How does a small helical protein cover a surface where greasy side chains lie among charged groups and exposed backbone? It must shield the former from water without leaving the latter short of partners. Here that surface is formed by the strands and loops of a cupin domain-containing protein from Actinomycetes, and the binder is a 90-residue minibinder.

Target sequence: MSPPHAGLRAEVIEGTLPAGAAIAYDEPPVPGLEQHLWLLQGRLRLTVQGDTHDLEPGDSLRFRLRGPSRFDCPGPTPARYVLTLVLP

Starting design: SFKRGFKALIKFIKKPDPHEHLLFAYLRLFIRAYQDEIEKSPEAQKLFKKVLEAMKPKKKLLKKVLKQIENDPSYSKYVIKEIKKFLKEN

All structures and binding effects described here are predicted by computation, not measured at the bench. Each variant is built on the running best and compared with it. Residues belong to the binder unless marked as the target's.

## Variant 1

Q: L9 in helix 1 rests on target P29, and A33 in helix 2 grazes target V30 and L87. What does L9->F/A33->N do?

A: The pair is predicted to be tolerated, without advantage, and is not kept. F9 still meets target P29, while N33 sits more closely against target V30 and L87. The added bulk apparently offers little.

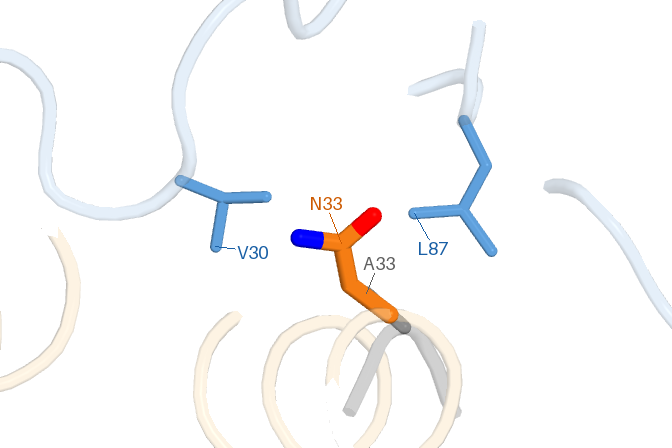
A33->N beside target V30 and L87, with the old side chain gray, the new one orange and target residues blue. These views use one predicted model apiece and draw its polar contacts as dashes; a bond that most other predictions lack is treated as absent in the text.

## Variant 2

Q: Loop residue H19 lies against target L17 and I23. How does H19->D fare?

A: It ties with the running best in silico and is set aside. D19 only brushes target Y25, and Y26 loses its hydrogen bond to target Q35. New packing by A8 and A25 may compensate.

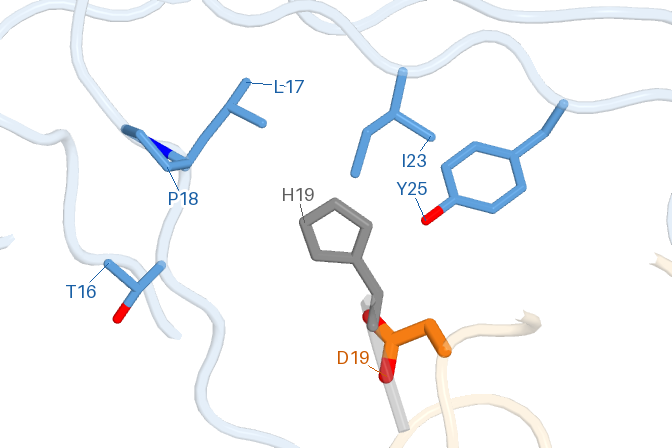
H19->D with target T16, L17, P18, I23 and Y25.

## Variant 3

Q: G5 in helix 1 skims target P29, and H21 in helix 2 hardly reaches target I13 and E14. What follows from G5->S/H21->N?

A: This variant outperforms in silico and becomes the running best. S5 stays in light contact, while N21 packs against target I13 and hydrogen-bonds to the backbone of target E14. An amide suits an exposed strand backbone, which may explain the gain, although neither mutation is tested alone.

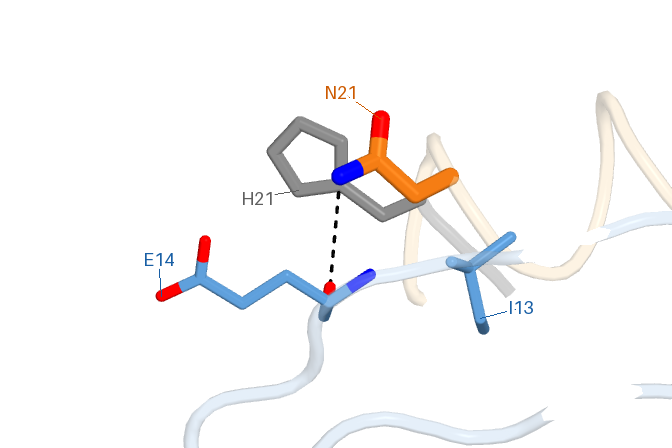
H21->N with target I13 and E14.

## Variant 4

Q: S5 grazes target P29 and P31. R32 in helix 2 hydrogen-bonds to the backbone of target L8, close to the like-charged target R9. What about S5->W/R32->L?

A: No real change is predicted, so the running best stands. W5 spreads over target E27, P29, V30 and P31, and L32 leans on target R9. Extra packing and relief from repulsion may be offset by the lost hydrogen bond.

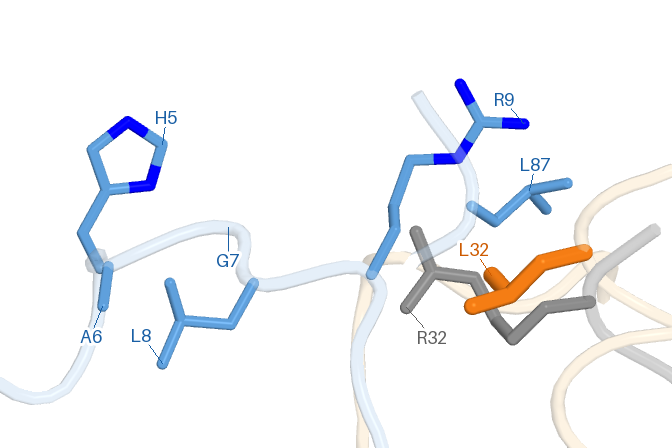
R32->L with the target's H5 to R9 stretch and L87.

## Variant 5

Q: A8 in helix 1 contacts target E27, and L22 in helix 2 sits on target I13 and Y25. What is the effect of A8->P/L22->V?

A: It is predicted to be severely damaging and is discarded. P8 still meets target E27, but V22 keeps only target I13, and R4 loses its salt bridge to target E27. Proline may distort the helix, and valine may be too short. Either could be responsible.

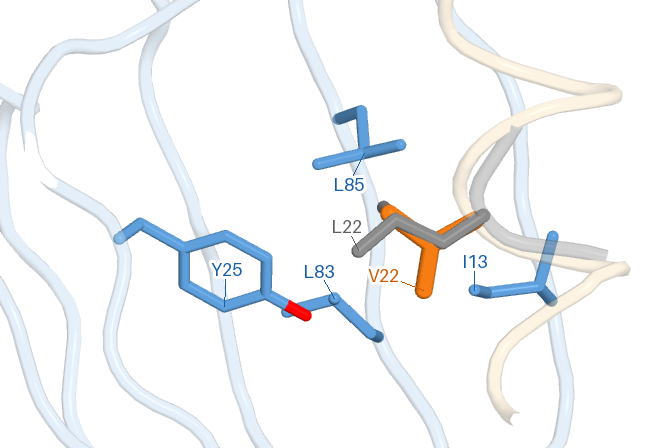
L22->V with target I13, Y25, L83 and L85.

## Variant 6

Q: Loop residue D72 has no lasting contact with the target. Does D72->E matter?

A: The mutation is neutral in silico and is not adopted. E72 also lacks a steady partner, so lengthening this acidic side chain probably changes little.

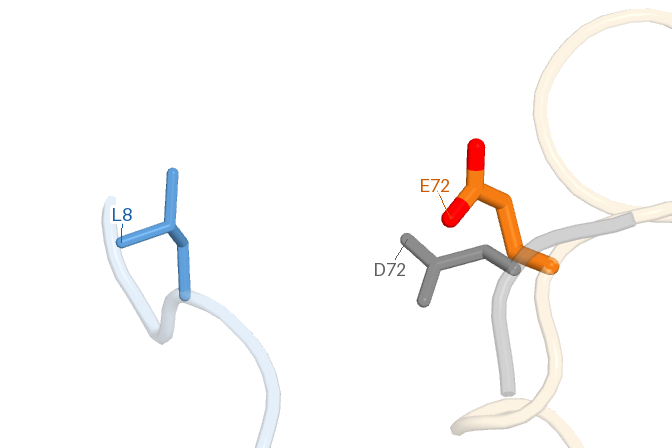
D72->E with target L8.

## Variant 7

Q: F30 in helix 2 presses on target V30, and loop residue S76 just reaches target H5. How does F30->L/S76->L compare?

A: It underperforms badly in silico and is dropped. The binder can no longer be placed reliably, so there are no contacts to interpret. The aromatic ring may be needed against the target loop, but S76->L could also be to blame.

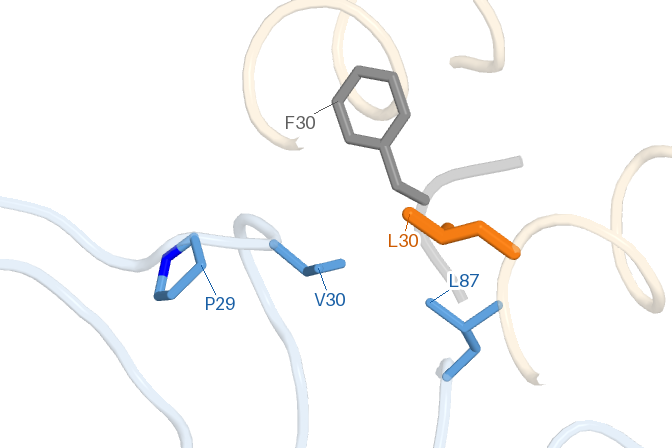
F30->L with target P29, V30 and L87.

## Variant 8

Q: L29 in helix 2 nestles among target E11, L33 and L87. What happens with L29->S?

A: This mutation is predicted to be damaging, and leucine stays. Of those partners, S29 retains only target L33. A small polar side chain probably leaves this largely greasy patch underfilled, and a new salt bridge from D72 to target R9 does not make up for it.

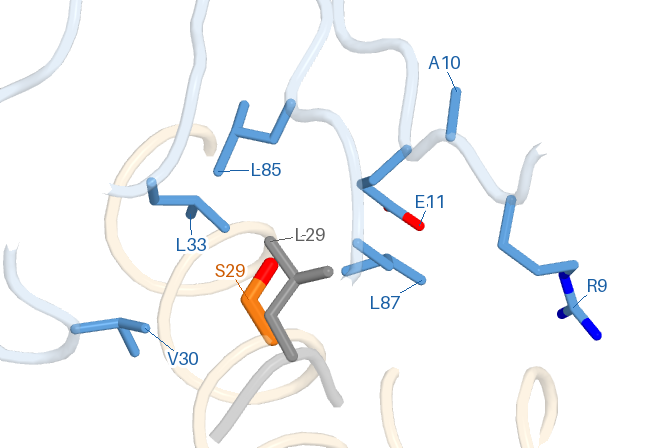
L29->S with target residues including E11, L33, L85 and L87.

## Variant 9

Q: In helix 2, A25 sits against target E11 and D36 brushes target H5. What comes of A25->V/D36->G?

A: The variant underperforms by a wide margin in silico and is rejected. V25 adds target I13 and L85, while G36 has no stable contact. N21 loses its packing with target I13, and R4 its salt bridge. Valine may crowd the interface, or glycine may loosen the helix.

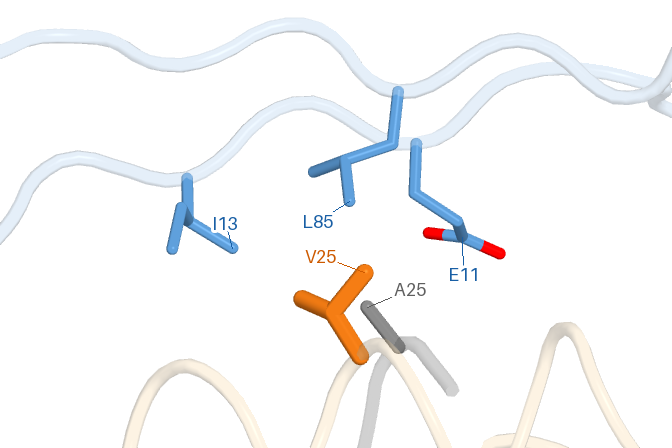
A25->V with target E11, I13 and L85.

## Variant 10

Q: R4 in helix 1 forms a salt bridge with target E27, and H19 now skims target E14, G15, T16 and Y81. Where does R4->H/H19->V land?

A: Level with the running best in silico, so it is not retained. H4 packs against target E27, and V19 lightly touches target I23, Y25 and Y81. The salt bridge appears dispensable, at least in this pairing.

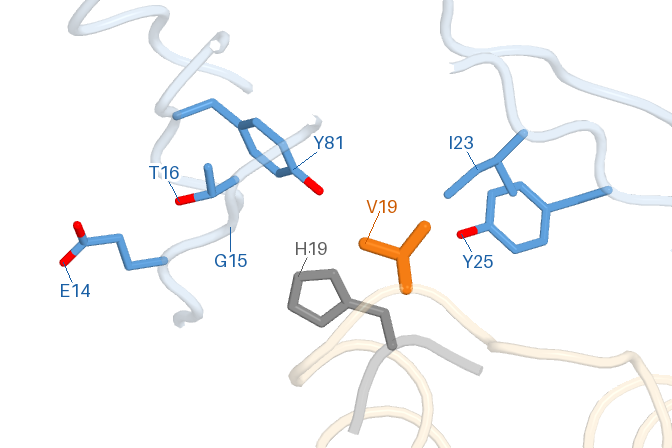
H19->V with target E14, G15, T16, I23, Y25 and Y81.

## Variant 11

Q: L22 contacts target I13 and Y25, while D72 has no regular target partner. What does L22->Y/D72->E bring?

A: The pair is predicted to be tolerated but no better, and is left behind. Y22 adds target L83 and L85 and a hydrogen bond to target Q35, while E72 stays unengaged and R4 loses its salt bridge. The contacts do not clearly explain the lack of gain.

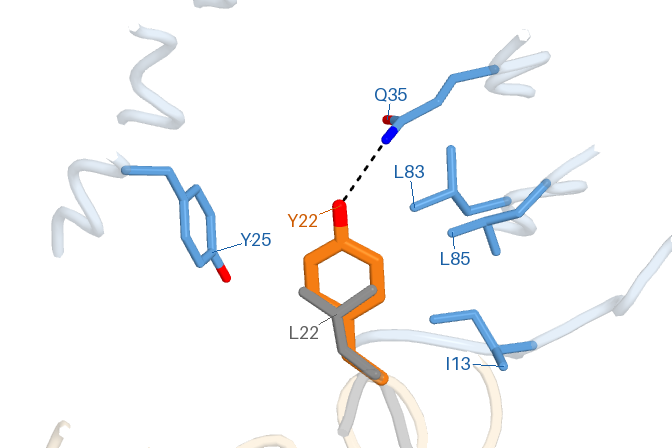
L22->Y with target I13, Y25, Q35, L83 and L85.

## Variant 12

Q: N21 lies on target I13 and hydrogen-bonds to the backbone of target E14. How does N21->Q perform?

A: Computed binding is essentially unchanged, and asparagine remains. The longer Q21 keeps target I13 but loses the hydrogen bond, which suggests that this bond alone does not account for the gain in variant 3.

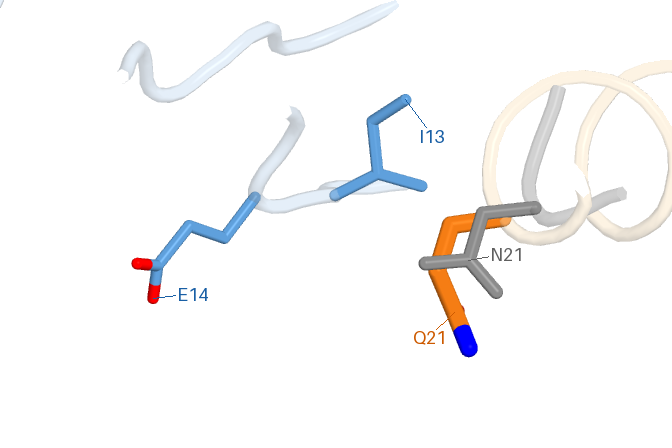
N21->Q with target I13 and E14.

## Variant 13

Q: Y26 in helix 2 rests against target P29, L33 and L85. What is the result of Y26->M?

A: The mutation is predicted to be advantageous and joins the running best. M26 keeps target P29 and L33, while S5 and H19 gain hydrogen bonds to the target backbone at P29 and T16, respectively. A slimmer, flexible side chain may let the binder settle more comfortably.

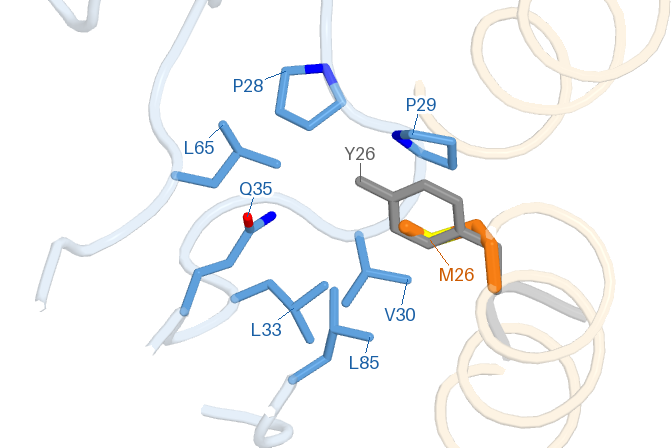
Y26->M with target residues including P29, L33, Q35 and L85.

## Variant 14

Q: Loop residue P18 leans on target I23, and R28 in helix 2 forms a salt bridge with target E11. What does P18->R/R28->W do?

A: Heavy damage is predicted, and neither mutation is kept. No dependable bound arrangement emerges. Replacing the charge partner of target E11 with a bulky ring is a plausible cause, though arginine in the loop may contribute.

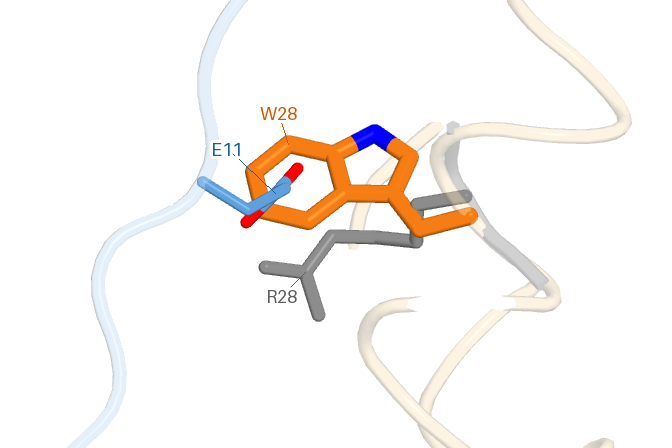
R28->W near target E11, with the variant laid onto the earlier design's pose.

## Variant 15

Q: L9 touches target P29, and L22 now meets target I13, Y25 and L85. How does L9->M/L22->Y fare?

A: It outperforms the running best in silico and replaces it. M9 stays on target P29, while Y22 adds target L83 and hydrogen-bonds to target Q35. Tyrosine seems suited to a greasy pocket containing an amide, yet it brings no gain in variant 11. The difference could come from M9 or from room opened by M26, one helical turn away.

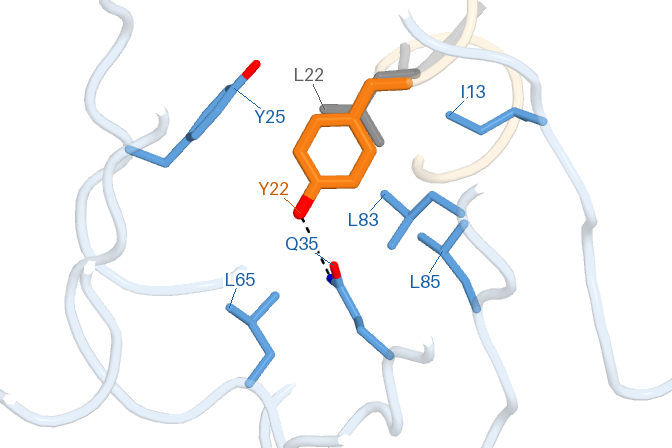
L22->Y with target I13, Y25, Q35, L65, L83 and L85.

## Variant 16

Q: P18 now only grazes target L17 and I23. What follows from P18->V?

A: Valine is predicted to be advantageous and is carried forward. V18 itself merely brushes target Y25, but neighbouring H19 gains packing with target G15 and a backbone hydrogen bond to target Y25, giving up a bond to target Y81. Removing proline's constraint probably lets the loop rearrange.

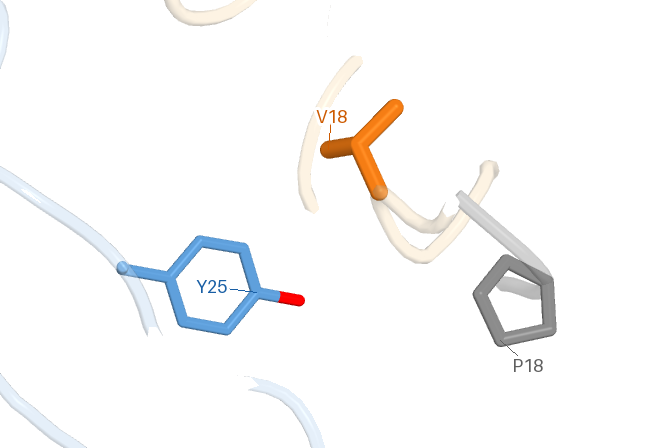
P18->V near target Y25, with the old binder laid onto the new pose.

## What the target asks of a binder

The overall best design carries G5->S/L9->M/P18->V/H21->N/L22->Y/Y26->M. It far outperforms the starting design in silico, and its interface is predicted with confidence.

Final design: SFKRSFKAMIKFIKKPDVHENYLFAMLRLFIRAYQDEIEKSPEAQKLFKKVLEAMKPKKKLLKKVLKQIENDPSYSKYVIKEIKKFLKEN

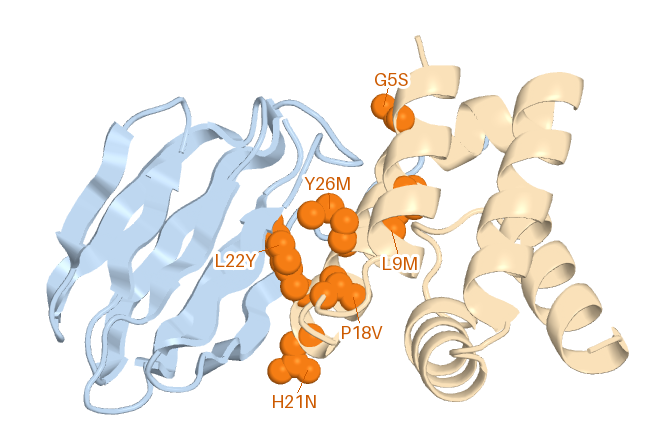
The whole final complex, with the target pale blue, the binder pale orange and side chains that differ from the start as orange spheres.

The predictions favor a hydrophobic face on helix 2. It has leucine at 29 against target L33, L85 and L87, and flexible methionine at 26 against target P29 and L33. Paired mutations give less direct support for phenylalanine at 30 and for tyrosine at 22, which reaches target Q35 and is favored in the company of M9 and M26.

Around that core, the favored design covers target P29 with M9 and F12 and offers polar partners: S5, H19 and N21 for the target's backbone, and R28 for target E11. Several individual polar contacts appear replaceable, and valine is preferred over proline at loop position 18.

The predictions argue against a small polar residue at 29. They also suggest caution with proline or glycine within the helices, a shorter side chain at 22, a larger one at 25 and the loss of R28 or F30, although each of these is tested only alongside another mutation.